# Designing a nanobody against Excisionase

Target, Excisionase: MNDQVVMVAPAPYVLMSLAAQITGLTVKAMRHKIDRGQWLDGKEYRKGPDGHIYISMRGFQSWVEKTG

Starting nanobody (numbered sequentially, not by an antibody scheme): AVQLQASGGGFVQPGGSLRLSCAASGFTSSINRMGWFRQAPGKEREFVSAIFLIIGFTYYADSVKGRFTISRDNSKNTVYLQMNSLRAEDTATYYCAALTKRFDGDRPTDNFDYWGQGTQVTVSS

The two are predicted to dock like this:
């Protein structure tokens, strides 16, 4: 066994539950933004092959940076 | 005791620079976000800047974008606001704020739940 450092993916999509923990938004708030069309597939989120919704951290960052 | 201790205010001429610091202590839960708000005499408190402490994402009010930079230290319990190219309209009391709870709001400037005492910034000739 080696002493390999666990690597974090450089451009992550994360489940809504993890996104909520790191951003402070509730899962409900994120679902509401998706349902209202404020967040779009391919921008702030994607539906994964498992059927779950994944939040794009790059997309989230862009969305936050446009709010002034 | 939960505290947000803001410092670094002062008097500066237009075009000058100041750096504000805010140290958080006494928090028992993780802080999701820290930021800065300001209030000038006779005006409502307004958002200045914030940073997501875990992921390092930053955002700014349009009035300060390009002039102010928010950052955090490695401990993630202190944030800084570097204020460059200061103008008379930047004169205000600057308040550090923290967000520790998840929120349902539509705007990322809402629901900061802890507030510091403030530090005065005065920009005048």
């Amino acid at each position: 066994m080696n002493d390999q450092v666990v690597m974090v993916a450089p451009a992550p999509y994360v489940l809504m539950s993890l996104a909520a923990q790191i951003t402070g938004l509730t899962v409900k708030a994120m679902r509401h933004k998706i349902d209202r069309g404020q967040w779009l597939d391919g921008k702030e989120y994607r539906k994964g092959p498992d059927g779950h919704i994944y939040i794009s951290m790059r997309g989230f960052q862009s969305w936050v940076e446009k709010t002034g | 005791a939960v505290q947000l201790q803001a410092s670094g205010g002062g008097f500066v001429q237009p075009g000058g620079s100041l750096r504000l610091s805010c140290a958080a202590s006494g928090f028992t839960s993780s802080i999701n976000r820290m930021g800065w708000f300001r209030q000038a005499p006779g005006k409502e408190r307004e958002f200045v800047s914030a940073i997501f402490l875990i992921i390092g994402f930053t955002y700014y009010a349009d009035s300060v974008k390009g002039r102010f930079t928010i950052s955090r230290d490695n401990s993630k319990n202190t944030v800084y606001l570097q204020m460059n190219s200061l103008r008379a309209e930047d004169t205000a009391t600057y308040y550090c704020a923290a967000l520790t709870k998840r929120f349902d709001g539509d705007r990322p400037t809402d629901n900061f739940d802890y507030w510091g005492q403030g530090t005065q910034v005065t920009v005048s000739s």

Every structure and outcome described here is a computed prediction, and none is a measurement.

1. Q: The binder's Phe57, in CDR2, lies against Met57, Phe60 and Gln61 in a helical part of the target. What does Phe57 to Lys do? A: Predicted binding is much weaker than for the starting design, which remains the running best. The candidate has no reliable placement on the target. A flexible, charged side chain is probably a poor partner for this largely nonpolar patch.

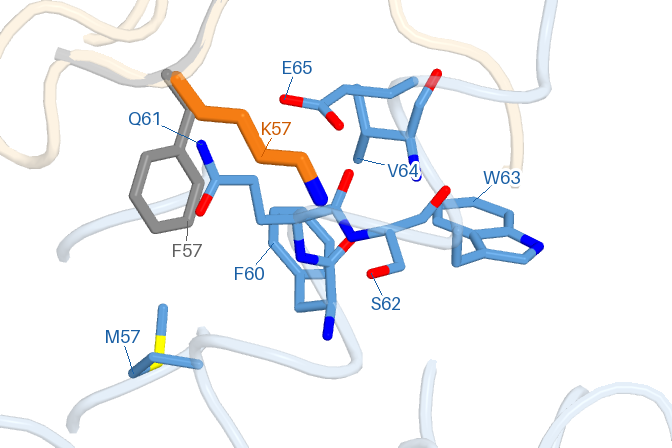
Phe57 to Lys overlaid on the earlier pose, with the old side chain gray, the new one orange and target residues, including Met57, Phe60 and Gln61, blue. Each close-up shows one of several predicted models, with close polar atoms joined by dashes; the description keeps to bonds found in a majority of the models.

2. Q: How does Phe57 to Ser, which puts a small, neutral residue beside the same target patch, compare? A: It is also far less likely to bind, by the model, and its position is uncertain. Serine has no charge, so the loss of the ring's broad nonpolar surface may explain both results.

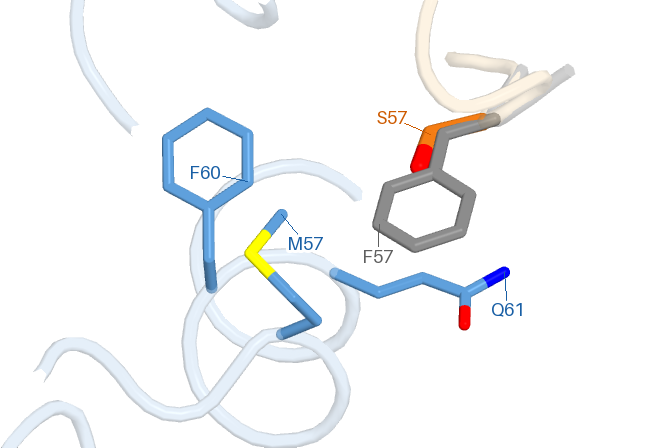
Phe57 to Ser overlaid on the earlier pose, beside target Met57, Phe60 and Gln61.

3. Q: Phe57 to His changes the kind of aromatic ring facing target Met57, Phe60 and Gln61. What follows? A: The substitution is predicted to be very damaging, and no dependable complex emerges. Histidine is smaller and more polar than phenylalanine, which suggests that the patch needs hydrophobic bulk and that a flat ring alone is not enough.

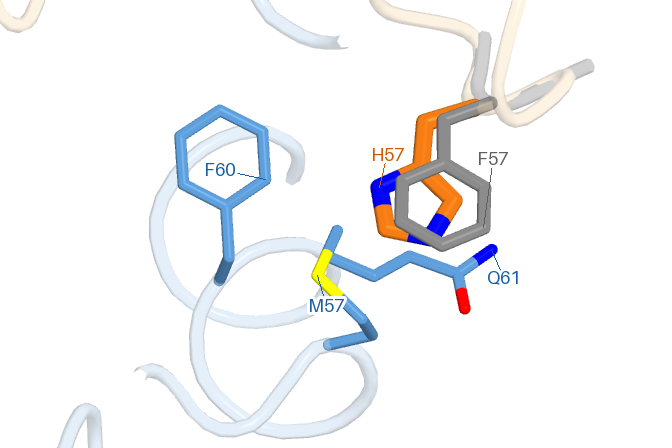
Phe57 to His superimposed on the earlier pose, with target Met57, Phe60 and Gln61.

4. Q: Another CDR2 ring, the binder's Phe52, touches target Thr23, Phe60 and Val64. What is the effect of Phe52 to Ser? A: Predicted binding becomes far weaker, and the new contacts cannot be assigned with confidence. The ring bridges target residues that are distant in sequence, a span that serine is presumably too short and polar to fill.

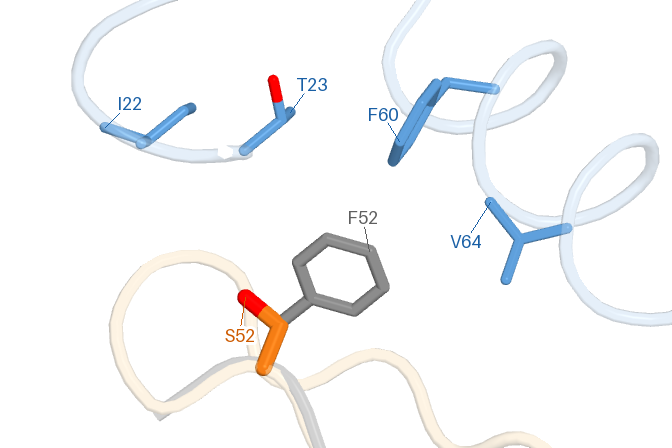
Phe52 to Ser overlaid on the earlier pose, among target Ile22, Thr23, Phe60 and Val64.

5. Q: In CDR3, the binder's Asp104 forms a hydrogen bond with Thr26 in a target loop. How does Asp104 to Gly fare? A: The model rates this candidate less likely to bind and cannot place it reliably. Glycine has no side chain to accept that bond, and it may also loosen CDR3. Asp104 stays.

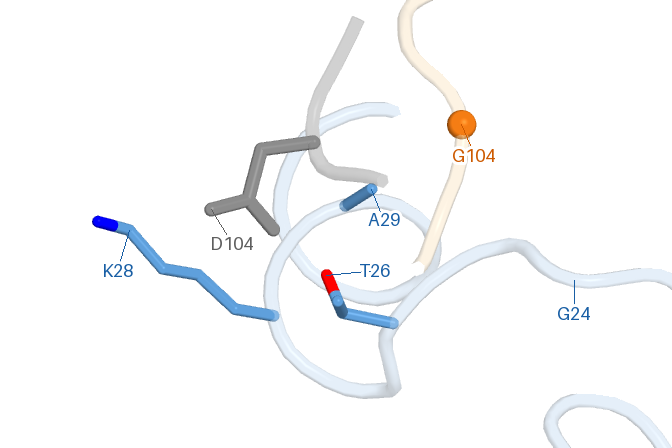
Asp104 to Gly superimposed on the earlier pose, near target Gly24, Thr26, Lys28 and Ala29.

6. Q: Nearby, the binder's Arg102 rests on target Gly24. What happens with Arg102 to Thr? A: Predicted binding is about the same, so the starting design remains the running best. Threonine still meets Gly24, suggesting that neither arginine's length nor its positive charge is needed here.

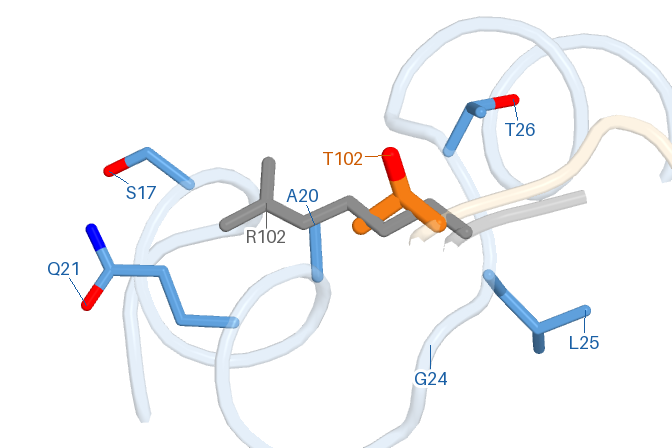
Arg102 to Thr, with target residues including Gln21, Gly24 and Thr26.

7. Q: The binder's Asn32 reaches the same target Gly24 from CDR1. What does Asn32 to Asp, similar in shape but negatively charged, do? A: It is predicted to be tolerated, with no clear gain, and is not carried forward. Aspartate keeps the Gly24 contact, which seems indifferent to the added charge.

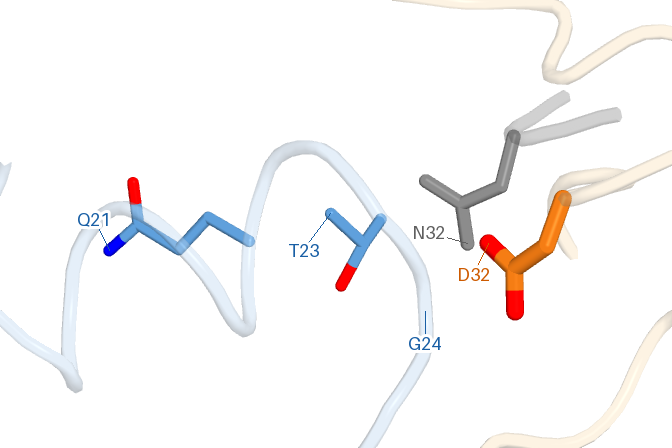
Asn32 to Asp beside target Gln21, Thr23 and Gly24.

8. Q: Back in CDR2, the binder's Ile55 sits against target Ile22. How does the design respond to Ile55 to Met? A: Predicted binding is much weaker, with no trustworthy arrangement of the two proteins. Both side chains are hydrophobic, so the likely difference is shape: methionine is long and flexible, whereas isoleucine is compact and branched.

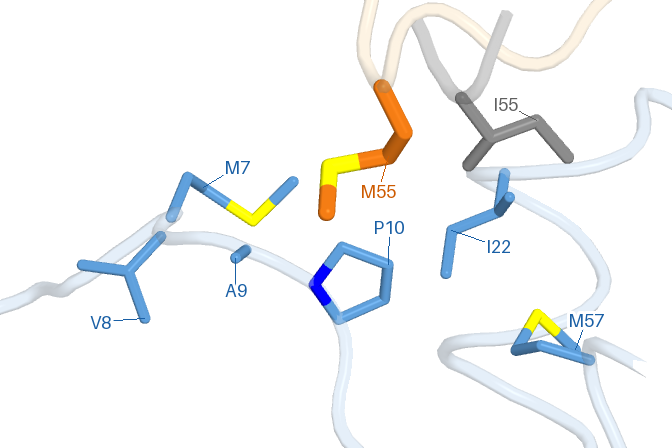
Ile55 to Met, with target residues including Pro10, Ile22 and Met57.

9. Q: Ile55 to Leu offers target Ile22 an isomer of the original side chain. What is the result? A: This candidate, too, is far less likely to bind, by the model, and its contacts are unresolved. Since size and hydrophobicity barely change, isoleucine's branch next to the backbone may be what sets the fit or the shape of the loop.

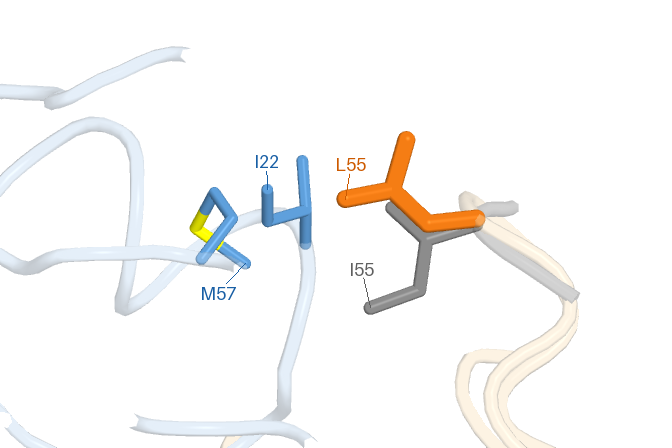
Ile55 to Leu overlaid on the earlier pose, beside target Ile22 and Met57.

10. Q: What about Ile55 to Arg, which brings a long, charged side chain to the contact with target Ile22? A: It is predicted to be highly damaging, and the binder finds no convincing position. Arginine lacks isoleucine's branching, as methionine and leucine do, and its charge is probably unwelcome beside a nonpolar residue.

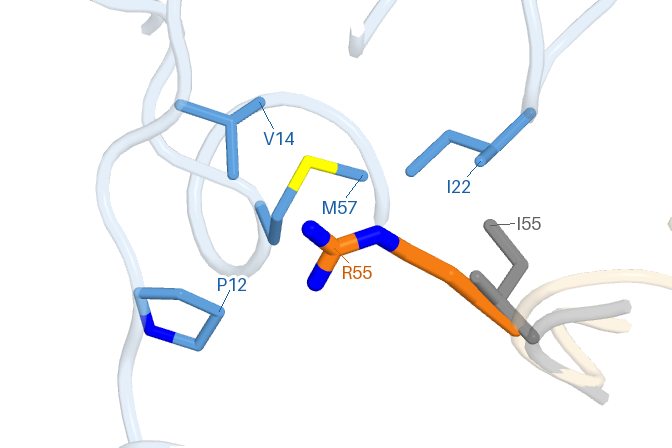
Ile55 to Arg superimposed on the earlier pose, near target Pro12, Val14, Ile22 and Met57.

11. Q: Arg102 to Gly removes the binder side chain that rests on target Gly24. How does this candidate do? A: Predicted binding is stronger, and it becomes the running best, so Gly102 is carried forward. Glycine only grazes target Gly24 and Thr26, and these contacts do not explain the gain. Given that threonine makes little difference, glycine's backbone freedom or lack of bulk may help CDR3 settle against the target loop.

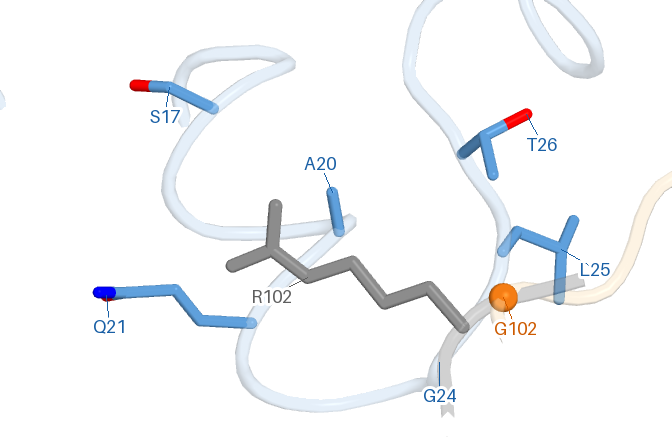
Arg102 to Gly, with target residues including Gly24, Leu25 and Thr26.

12. Q: The binder's Phe52 spans target Thr23, Phe60 and Val64. What comes of Phe52 to Leu, a nonpolar replacement? A: Against the running best, predicted binding is far weaker, and the geometry of the complex is uncertain. Taken with the serine result, this suggests that the site needs the size or flat face of the ring as well as its hydrophobicity.

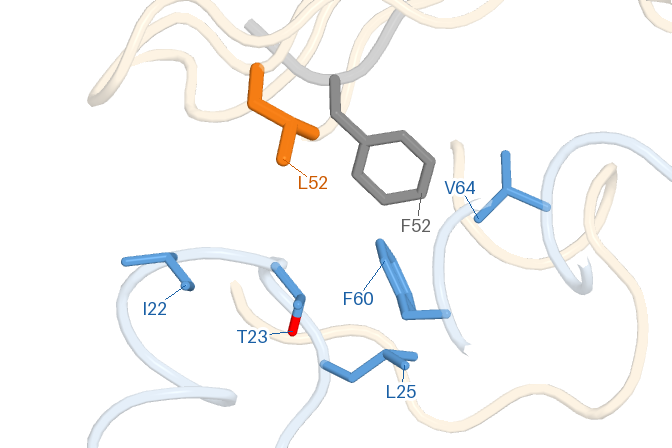
Phe52 to Leu among target Ile22, Thr23, Leu25, Phe60 and Val64.

13. Q: The binder's Ile54, in CDR2, also leans on target Ile22. What does Ile54 to Leu change? A: The candidate is less likely to bind, by the model, and is set aside. Leucine still touches Ile22, so no lost contact accounts for the decline. A subtler preference for isoleucine's shape is plausible.

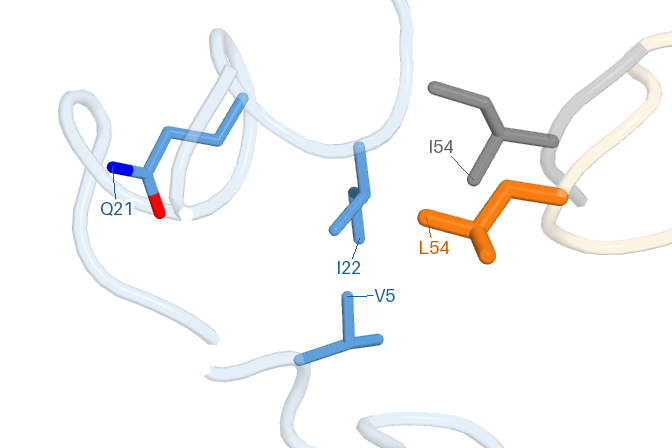
Ile54 to Leu near target Val5, Gln21 and Ile22.

14. Q: In CDR3, the binder's Phe103 lies against target Leu25, while its backbone forms hydrogen bonds with the backbone of target Gly24 and Thr26. What follows from Phe103 to Trp? A: Predicted binding is essentially unchanged, and the running best keeps Phe103. Tryptophan preserves those interactions and also reaches target Phe60 and Trp63. The cost of fitting a larger ring may offset the extra contact.

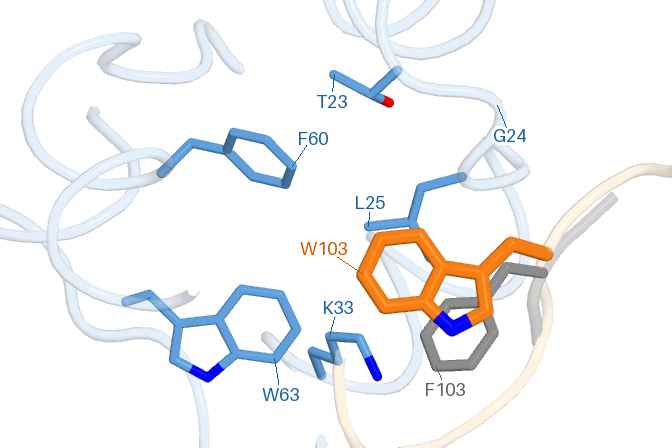
Phe103 to Trp, with target residues including Gly24, Leu25, Phe60 and Trp63.

15. Q: Further along CDR3, Pro108 of the running best touches target Trp63, Val64 and Thr67. What is the effect of Pro108 to Ile? A: The substitution is predicted to be highly advantageous, and Ile108 joins Gly102 in the new running best. Isoleucine sits on Trp63 and Val64. Neither it nor the binder's Thr109 now rests on Thr67, but the framework's Lys65 gains a hydrogen bond to that target residue's backbone. A branched hydrophobic side chain may suit this helical surface better, and removing proline's constraint may let the binder reseat itself.

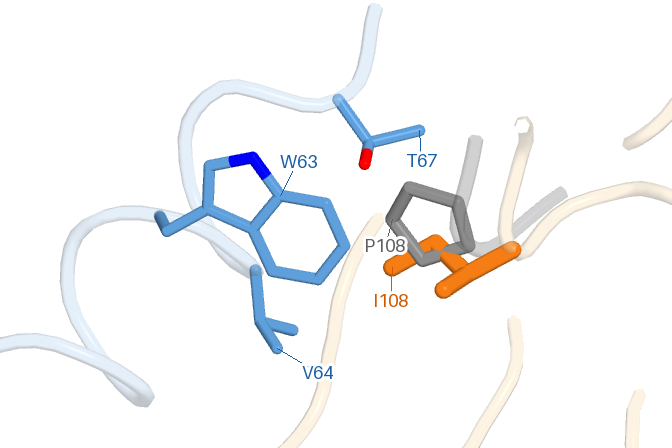
Pro108 to Ile beside target Trp63, Val64 and Thr67.

16. Q: The binder's Thr58, in CDR2, makes only glancing contact with target Val64 and Glu65. How does Thr58 to Leu fare? A: Predicted binding is much weaker. Leucine remains just as peripheral, but hydrogen bonds disappear elsewhere: between the backbones of binder Asp62 and target Gly68, and from binder Lys65 to the backbone of target Thr67. Threonine may therefore act indirectly, by holding this stretch of the binder in shape.

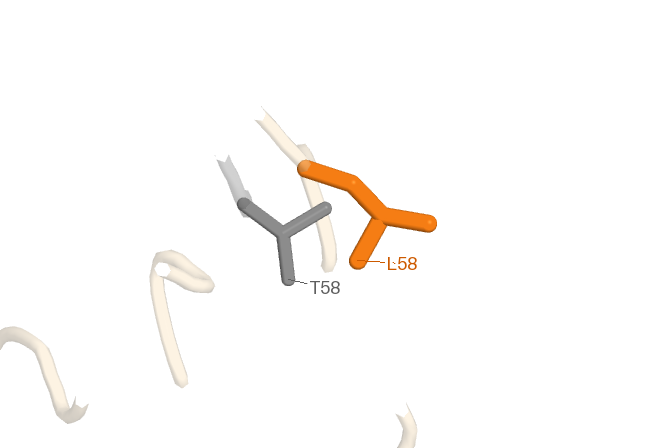
Thr58 to Leu, with no target residue near enough to be drawn.

17. Q: Its neighbour in the binder, Tyr59, covers target Val64 and Thr67. What happens with Tyr59 to Ile? A: By the model, the candidate is far less likely to bind, and it has no well-defined placement. Isoleucine probably lacks the reach and broad face with which tyrosine covers the end of the target helix.

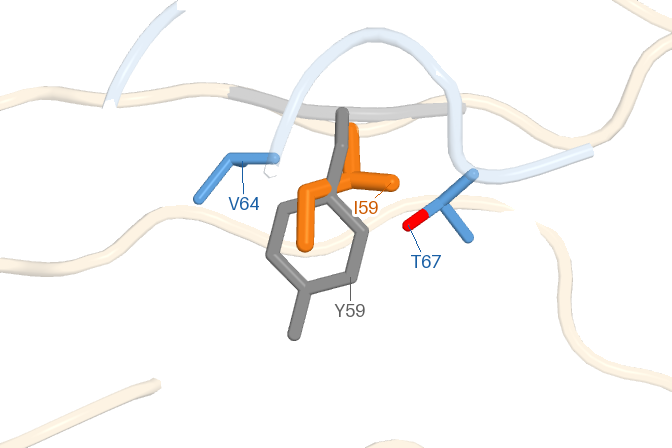
Tyr59 to Ile overlaid on the earlier pose, beside target Val64 and Thr67.

18. Q: Phe103 to Tyr adds a hydroxyl to the binder ring that meets target Leu25. What does that do? A: Predicted binding is weaker. The backbone bonds to target Gly24 and Thr26 persist, but the Leu25 contact is lost, as is the bond from binder Lys65 to target Thr67. Because the larger tryptophan is tolerated, the polar hydroxyl is a likelier cause than size.

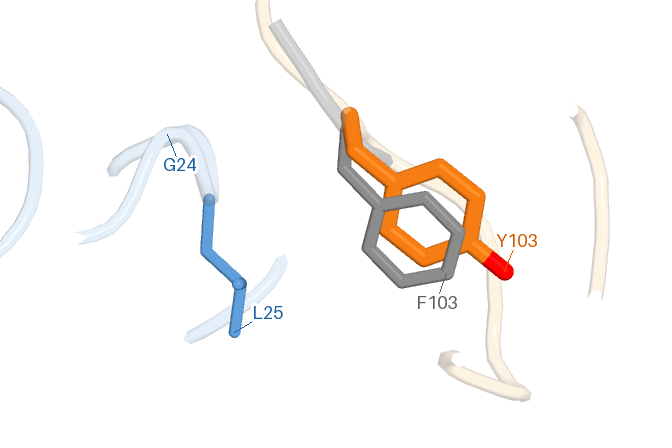
Phe103 to Tyr beside target Gly24 and Leu25.

19. Q: The binder's Ile108 sits on target Trp63 and Val64. How does Ile108 to Phe compare? A: It is predicted to be very damaging, so Ile108 stays. The ring keeps those partners and adds target Leu25 and Phe60. However, binder Asp62 loses its backbone bond and packing with target Gly68, and binder Lys65 loses its bond to target Thr67. The bulkier residue may shift the binder, gaining local contact at the framework's expense.

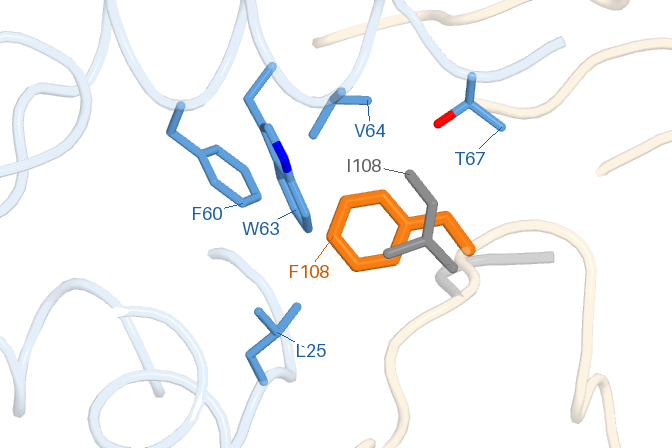
Ile108 to Phe among target Leu25, Phe60, Trp63, Val64 and Thr67.

The best design overall carries Arg102 to Gly and Pro108 to Ile. Its predicted binding is much stronger than that of the starting nanobody, although confidence in the modelled interface is only moderate.

Its sequence is: AVQLQASGGGFVQPGGSLRLSCAASGFTSSINRMGWFRQAPGKEREFVSAIFLIIGFTYYADSVKGRFTISRDNSKNTVYLQMNSLRAEDTATYYCAALTKGFDGDRITDNFDYWGQGTQVTVSS

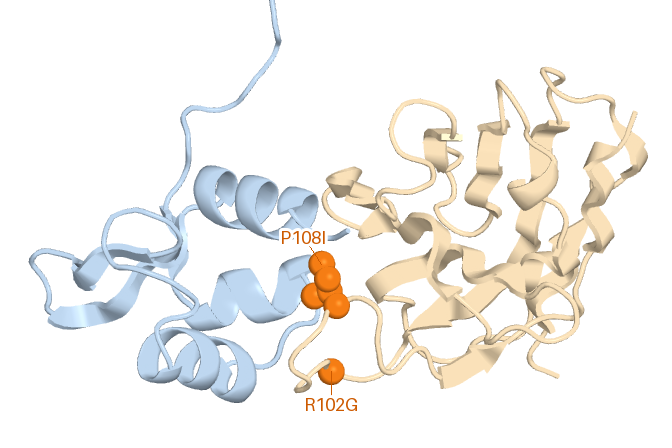
The whole final complex, with the target pale blue, the binder pale orange and the substitutions Arg102 to Gly and Pro108 to Ile marked by orange spheres.

What does Excisionase want from a binder? The predictions favor closely fitted hydrophobic side chains over the surface formed by target Ile22, Thr23, Leu25, Met57, Phe60, Trp63 and Val64. In the binder's CDR2, that means aromatic rings at Phe52, Phe57 and Tyr59, and isoleucine at positions 54 and 55. In CDR3, they favor isoleucine at 108, glycine at 102, and phenylalanine or tryptophan at 103. Position 32 in CDR1 accepts either asparagine or aspartate.

The predictions also favor keeping the surrounding hydrogen bonds. In the final model, the backbone of binder Phe103 pairs with target Gly24 and Thr26, and that of binder Gly105 with target Lys33. The framework's Asp62 and Lys65 hold the target backbone at Glu65, Thr67 and Gly68. Binder Asp104 and Thr58 appear worth retaining, though neither is among the main contacts of that model.

The predictions argue against small or polar replacements for the CDR2 rings, a hydroxyl on the ring at 103, and a bulky ring at 108. Even exchanges between hydrophobic residues in CDR2 are predicted to be damaging, and a side chain that touches more of the target does not necessarily give stronger predicted binding.